# Designing a minibinder against molybdenum cofactor guanylyltransferase

The target is molybdenum cofactor guanylyltransferase from Chitinophagaceae, or possibly one domain of it.

Target sequence: MIFDILENKPILEDTYGLVVCGGTSSRMGMEKGMIQYYTKPQQYRLYDMMKPFCKEVFISCNKQQVAKLKPNYPYLVDMPRYERIGPMAALLSAFTKFSKKNILFIGCDYPYLKKTDLESFSNVCNTDKPVAFCNAKKNMYEPLLAWYPYSCANTLMEKYEAKQYSLRIFLQKVNAEKFFPENKKSIISIDTYREYTKAYKDING

Starting minibinder, 83 residues: NIRVTRILIPLVIDEYNWNRAKLAETQAKLRIWERRYAASGSKADEEEVEWLRKKIKILKENIVEAIELYQELRQELREELAQ

Modelled complex:
Amino acid sequence: MIFDILENKPILEDTYGLVVCGGTSSRMGMEKGMIQYYTKPQQYRLYDMMKPFCKEVFISCNKQQVAKLKPNYPYLVDMPRYERIGPMAALLSAFTKFSKKNILFIGCDYPYLKKTDLESFSNVCNTDKPVAFCNAKKNMYEPLLAWYPYSCANTLMEKYEAKQYSLRIFLQKVNAEKFFPENKKSIISIDTYREYTKAYKDING
Amino acid sequence: NIRVTRILIPLVIDEYNWNRAKLAETQAKLRIWERRYAASGSKADEEEVEWLRKKIKILKENIVEAIELYQELRQELREELAQ
């Protein structure tokens, strides 16, 4: 009993993971979740990476993408009311659909993120404020490498109603906690196909 | 690395083809919504037209990038095979 609880307890209590791969304004033609840097598409690689830290993990997708998912991967479809607002749609949908859950919110376009980075990050996700990876040189939050406690959900909804859809500005406004990763590559995001080919060469070369 | 370059070339071709197909689809949608906006004059229709135009601009930029990447990868492959 105690042995099973200790071995199976997710590191982030009351936390669901959300793999965030969608966007109507992507500068890459391919769906970001199906892009592969390693042995599997990023959406499944990140699902596997997040699973030990969360009670449940879900892949954020739209209705058209559901049919393309491998069987047995849990998913969350953005609620229709949150169309064209960027990644905030996925976060608001999670807070609405999941009863009082904190959200580990991880973008699929971070190919250098490692499980050890999440281990270190999880140790600081224990406040009433969001915690986000941060670029120390520019003092900038990474809103798609972040933990959003349920306690921030009402404030997030207020920003949505005010048509303020930037998660980075949201994190600034709530004075989110900053996590400065030891792995400085963890926060490198890939936005263009040129950046993809460069990262692919770096990882596989 | 010859292996990596050989893998990337067909991926860039797929990226090019996807963007070409999406561009044609989006341009057809834009013509429909331009007619709708011309008839309605509504702010909502104007916003859809502007959104489609921005999407077309991005798709065209992606196509140019894919062509350039393909040319670069082919040159890298030639140089690697010559070594």
């Amino acid at each position: 009993m105690i042995f099973d609880i200790l071995e199976n307890k997710p590191i982030l209590e009351d936390t669901y993971g959300l793999v965030v791969c969608g966007g109507t304004s992507s500068r890459m033609g391919m769906e970001k979740g199906m892009i592969q840097y390693y042995t599997k598409p990023q959406q499944y690689r990140l699902y596997d990476m997040m699973k030990p830290f969360c009670k449940e993990v879900f892949i954020s997708c739209n209705k058209q993408q559901v049919a393309k998912l491998k069987p047995n991967y849990p998913y969350l479809v953005d609620m229709p009311r949150y169309e064209r607002i960027g990644p905030m749609a996925a976060l608001l949908s999670a807070f609405t659909k999941f009863s009082k859950k904190n959200i580990l919110f991880i973008g699929c376009d971070y190919p250098y993120l490692k499980k050890t980075d999440l281990e270190s990050f999880s140790n600081v996700c224990n406040t009433d404020k969001p915690v986000a990876f941060c670029n120390a040189k520019k003092n900038m939050y990474e809103p798609l490498l972040a933990w959003y406690p349920y306690s921030c959900a009402n404030t997030l909804m207020e920003k949505y109603e005010a048509k303020q859809y930037s998660l980075r500005i949201f994190l600034q406004k709530v004075n989110a906690e900053k996590f400065f990763p030891e792995n400085k590559k963890s926060i490198i995001s890939i936005d263009t196909y040129r950046e993809y080919t460069k990262a692919y060469k770096d990882i596989n070369g | 690395n010859i292996r990596v370059t050989r893998i990337l070339i067909p991926l860039v071709i797929d990226e090019y083809n996807w963007n070409r197909a999406k561009l044609a689809e989006t341009q057809a949608k834009l013509r429909i919504w331009e007619r709708r906006y011309a008839a309605s004059g509504s702010k909502a229709d104007e916003e859809e037209v502007e959104w489609l135009r921005k999407k077309i601009k991005i798709l065209k930029e992606n196509i140019v990038e894919a062509i350039e990447l393909y040319q670069e990868l082919r040159q890298e492959l030639r140089e690697e095979l010559a070594q």

The target's site combines a helical stretch, including Y193, R194, Y196, T197, Y200 and K201, with the region from T24 to E31 and the loop residue R84. The binder meets it with two helices.

All structures and binding outcomes here are computer predictions, not measurements. Each mutant carries one or more swaps in the binder and is compared with the baseline, the best design up to that point.

## I58E

What happens when glutamate replaces I58 on binder helix 2?

Result: Predicted binding is essentially unchanged by I58E. Isoleucine rests against target R27, whereas glutamate lies against neighboring S26. Despite their opposite charges, no salt bridge appears between the glutamate and R27. The starting design remains the baseline.

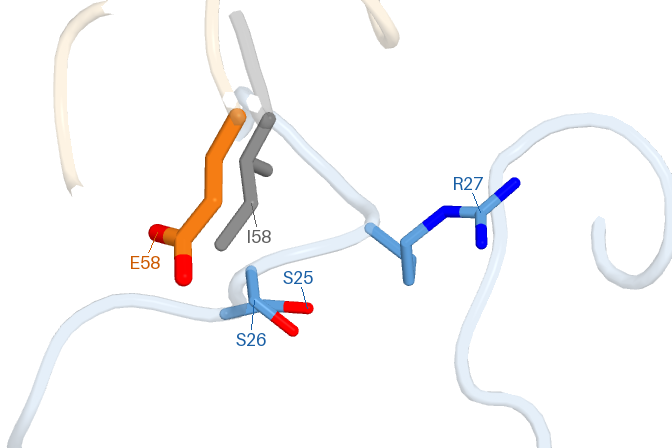
I58E beside target S25, S26 and R27, with the old side chain gray, the new one orange and target residues blue. Each close-up shows one of several predicted models, with close polar atoms joined by dashes; the discussion ignores those that don't recur across predictions.

## V12S

How does serine compare with valine at position 12 on binder helix 1?

Result: V12S is expected to be a weaker binder and is set aside. Valine's packing against target Y193 gives way to a backbone hydrogen bond, and binder E68 loses its salt bridge to target R194. A small polar side chain probably covers the aromatic ring less well.

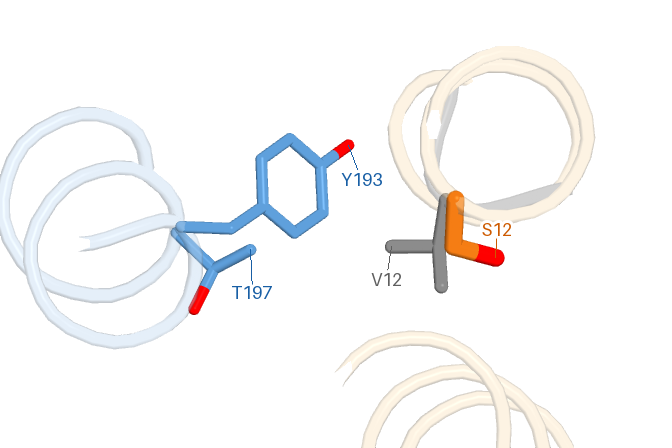
V12S with target Y193 and T197.

## L69I

What does an isomer of leucine do at position 69 on binder helix 2?

Result: L69I leaves predicted affinity about the same, so the baseline keeps leucine. Both side chains sit against target Y193 and R194, suggesting that this spot accepts either branching pattern in a hydrophobic residue of this size.

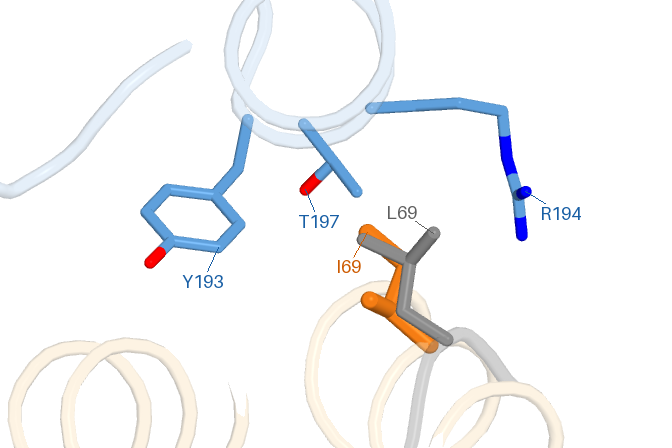
L69I with target Y193, R194 and T197.

## L8K

What follows from placing lysine at position 8 on binder helix 1?

Result: Predicted affinity decreases sharply with L8K, which is dropped. Leucine nestles among target T197, Y200 and K201. The mutant cannot be placed reliably, so its contacts are unknown. A plausible cost is partly burying a positive charge beside the target's own lysine.

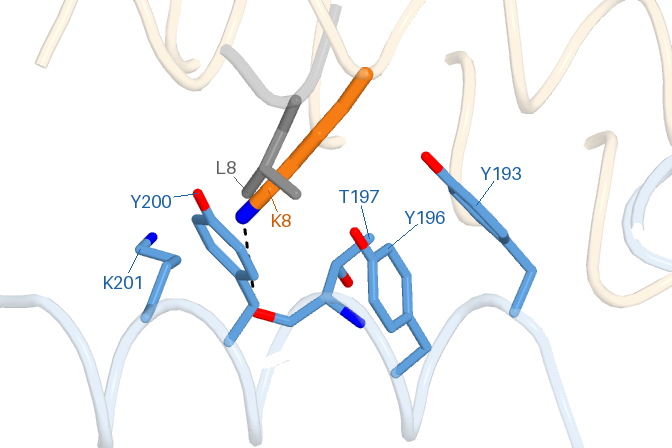
L8K with target Y193, Y196, T197, Y200 and K201.

## E68W

How does tryptophan fare in place of E68 on binder helix 2?

Result: E68W is predicted to bind more weakly and is not kept. Glutamate forms a salt bridge with target R194, which tryptophan only grazes. Aromatic rings can stack against arginine, but here that seems not to replace the charge pairing.

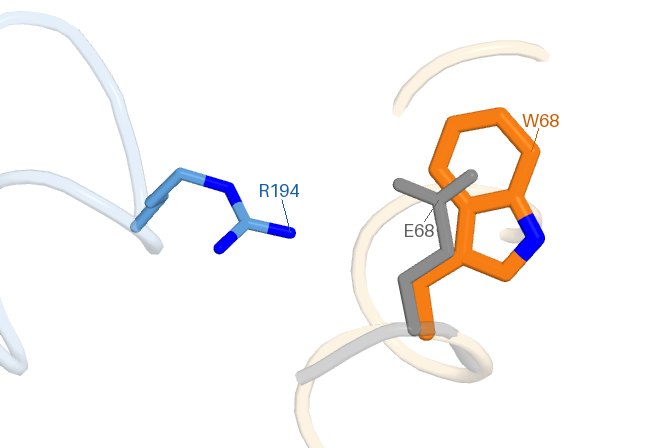
E68W with target R194.

## E72A

What if E72, a turn further along the same helix, becomes alanine?

Result: E72A reduces predicted binding, so glutamate stays. E72 also pairs with target R194, while the short, neutral alanine makes no lasting contact. Together with E68W, this suggests that the arginine favors acidic neighbors.

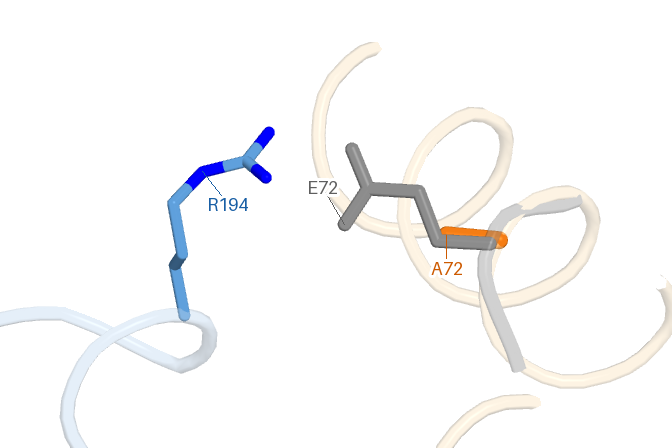
E72A with target R194.

## L69T

What is the effect of threonine at binder position 69?

Result: Predicted affinity decreases with L69T, and the baseline stands. The side chain leaves target Y193 and R194 and touches T197 instead, while binder E65 gains a hydrogen bond to target T192. Threonine is probably too short and polar to reproduce leucine's packing.

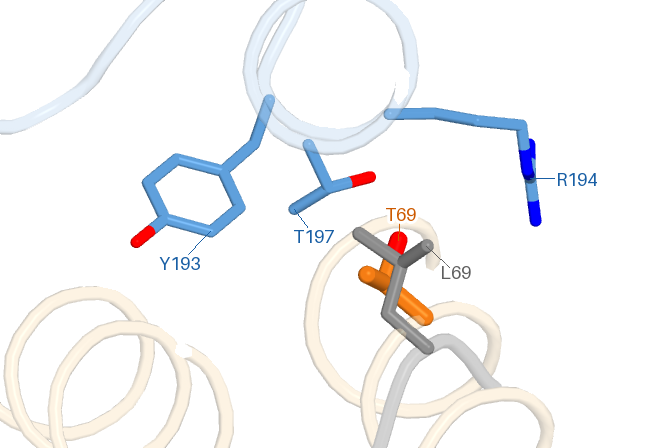
L69T with target Y193, R194 and T197.

## L69F

And phenylalanine at that position?

Result: L69F is expected to be a much weaker binder and is discarded. No dependable bound arrangement emerges. The space leucine occupies against target Y193 and R194 may not accommodate a larger, rigid ring, even a hydrophobic one.

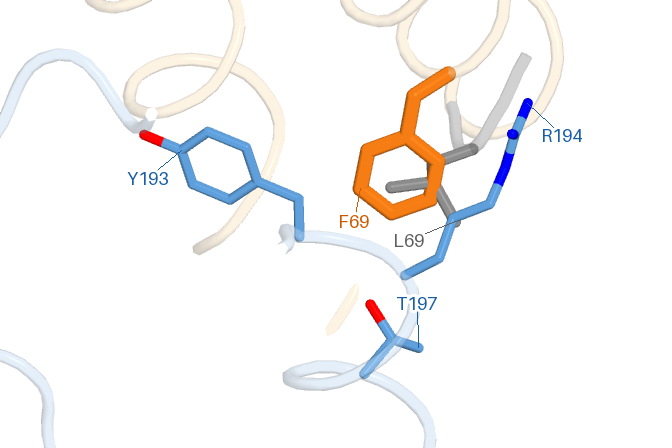
L69F with target Y193, R194 and T197.

## L8I

How does isoleucine compare with leucine at binder position 8?

Result: L8I is predicted to bind more weakly, so leucine remains. Isoleucine still meets target T197, Y200 and K201. Elsewhere, binder L69 gains contact with target T197, and binder E68 loses its bridge to target R194. The local contacts do not explain the decline, though branching nearer the backbone may alter the fit.

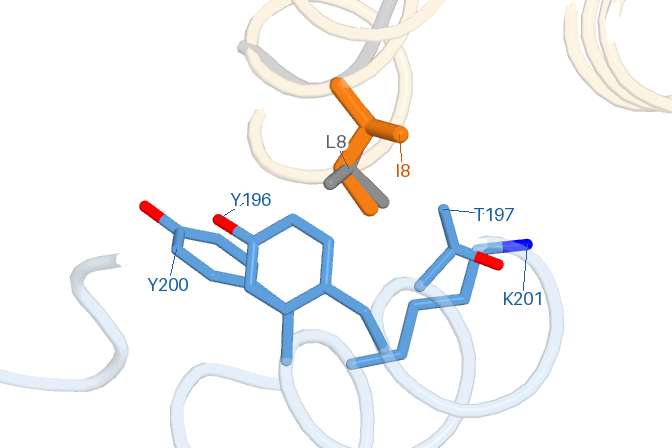
L8I with target Y196, T197, Y200 and K201.

## E15A/E46K

What happens with alanine at position 15 on binder helix 1 and lysine at position 46 on helix 2?

Result: Predicted affinity increases, and E15A/E46K becomes the baseline. Alanine gives up glutamate's hydrogen bonds to the backbone of target G29 and M30 but stays against Y193. Binder N19 now touches target G29 and hydrogen-bonds to its backbone, and binder L11 reaches target Y196. Position 46 has no persistent target contact before or after.

Removing a partly buried charge at position 15 may help, but neither swap is tested alone, so neither can take the credit.

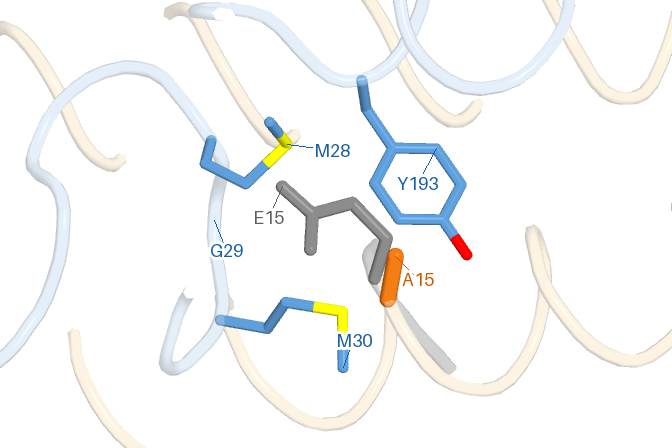
E15A with target M28, G29, M30 and Y193.

## L8N/L69M

What comes of exchanging these binder leucines for asparagine and methionine?

Result: Predicted binding is greatly reduced by L8N/L69M, and neither swap is kept. In the baseline, L8 contacts target T197, Y200 and K201, and L69 contacts target Y193 and R194. The mutant has no trustworthy placement. A penalty for polarity at position 8 would agree with L8K, but methionine's share cannot be separated.

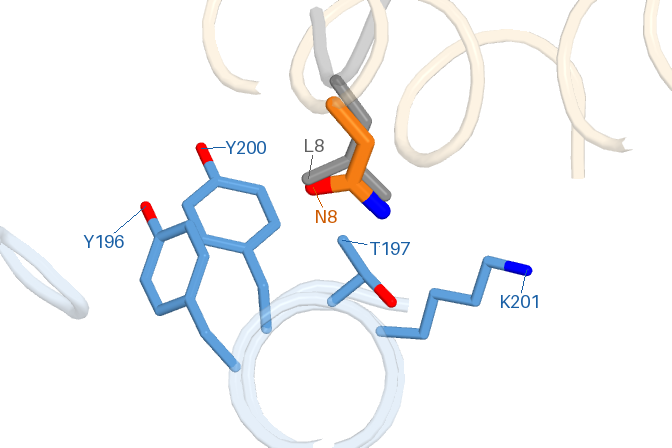
L8N, overlaid on the earlier design's pose, with target Y196, T197, Y200 and K201.

## P10K

What does lysine do in place of the proline in binder helix 1?

Result: P10K is predicted to bind more tightly and joins E15A/E46K in the baseline. Neither residue makes sustained contact with the target, so the effect appears indirect. Proline disrupts helical hydrogen bonding, and replacing it may let the helix settle differently.

Binder L8 gains contact with target Y196, while binder N19 and N62 gain hydrogen bonds to target Y193 and the R27 backbone, respectively. In exchange, target Y193 loses its backbone hydrogen bond with binder L11 and its packing with binder V12, and binder W18 leaves target M30.

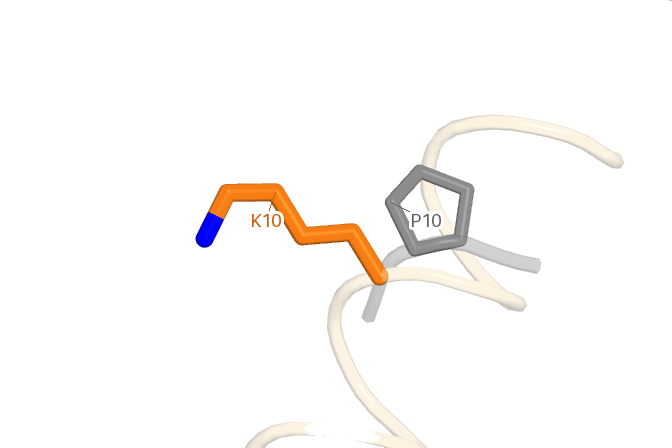
P10K, with no target residue near enough to be drawn.

## L11N

How does asparagine fare at position 11 on binder helix 1?

Result: L11N lowers predicted affinity and is not retained. Leucine's packing against target Y196 is replaced by a hydrogen bond to it and a backbone hydrogen bond with Y193. Binder V12 and W18 regain contacts, but N19 and N62 lose the hydrogen bonds that came with P10K. The new polar contacts apparently do not repay these losses.

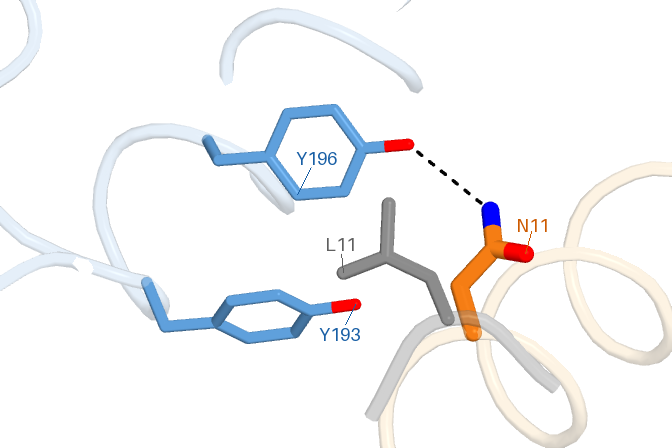
L11N with target Y193 and Y196.

## N19S/I58E

What happens when serine at position 19 on binder helix 1 accompanies glutamate at 58?

Result: N19S/I58E is expected to be a weaker binder, so the baseline holds. Serine loses asparagine's hydrogen bond to target Y193 and only brushes G29. Position 58 trades a faint contact with target R27 for a hydrogen bond to S26, while binder E65 loses hydrogen bonds to target T192 and Y193. The earlier neutral outcome of I58E points toward N19S as the cause, although that comparison uses a different baseline.

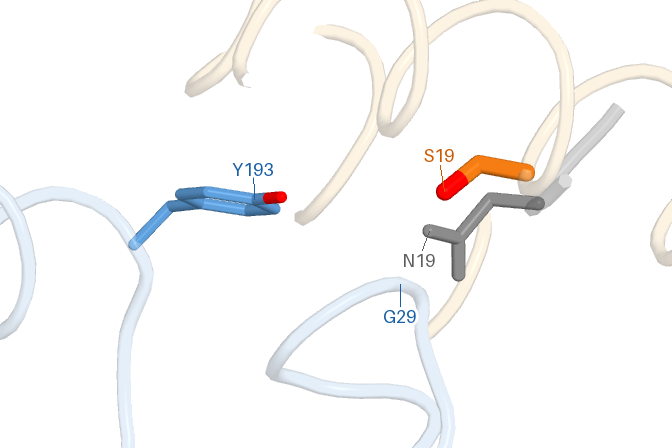
N19S with target G29 and Y193.

## V12S/N19S

What if binder positions 12 and 19 both become serine?

Result: Predicted affinity decreases greatly with V12S/N19S, and the pair is dropped. Position 12 loses its light contact with target T197. Position 19 again exchanges its hydrogen bond to target Y193 for a glancing contact with G29, and binder E65 loses its bond to target T192. Both swaps may contribute, since V12S alone reduces predicted binding in the starting design.

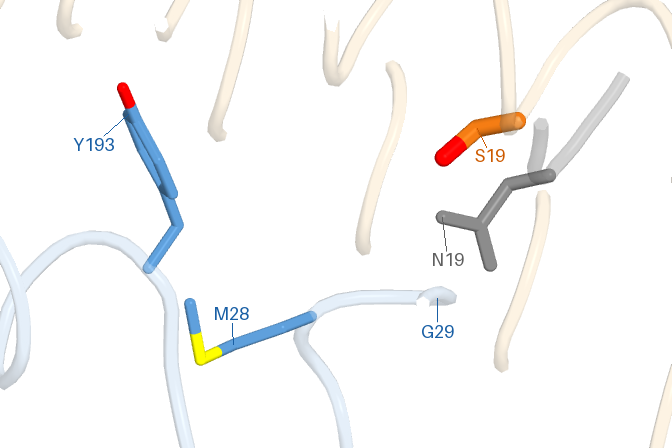
N19S with target M28, G29 and Y193.

## The final design: P10K/E15A/E46K

The best design overall carries P10K/E15A/E46K. It is predicted to bind more tightly than the starting design, and its interface is modelled with confidence.

Final sequence: NIRVTRILIKLVIDAYNWNRAKLAETQAKLRIWERRYAASGSKADKEEVEWLRKKIKILKENIVEAIELYQELRQELREELAQ

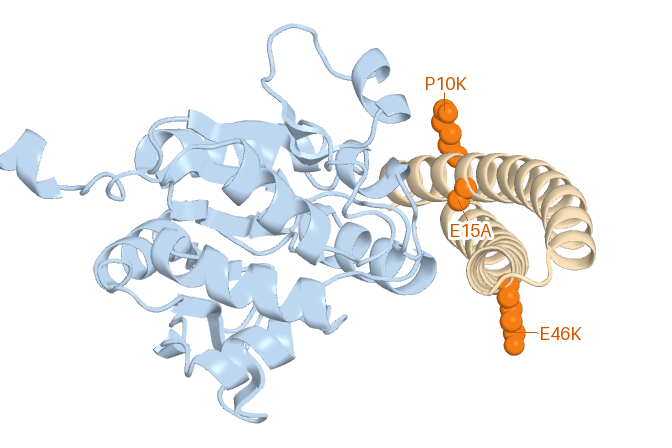
The whole final complex, with the target pale blue, the binder pale orange and side chains that differ from the start as orange spheres.

## What this target wants from a binder

On binder helix 1, the predictions favor a hydrophobic face against the target helix: leucine at 8 among target Y196, T197, Y200 and K201, leucine at 11 against target Y196, and valine rather than serine at 12. Asparagine at 19, hydrogen-bonded to target Y193, also appears useful. Lysine is preferred to proline at 10, and A15 with K46 is favored as a pair.

On helix 2, they favor leucine or isoleucine at 69 against target Y193 and R194, flanked by glutamates at 68 and 72, although only E72 bridges to R194 in the final model. Binder V4, I7, W18 and W51 add packing, N62 and E65 add hydrogen bonds, and E48, E61 and E76 pair with target R84, R27 and K201, respectively, but no swap tests these positions.

The predictions argue against polar residues on the hydrophobic face, isoleucine at 8, threonine or phenylalanine at 69, and removing the acidic side chains near target R194.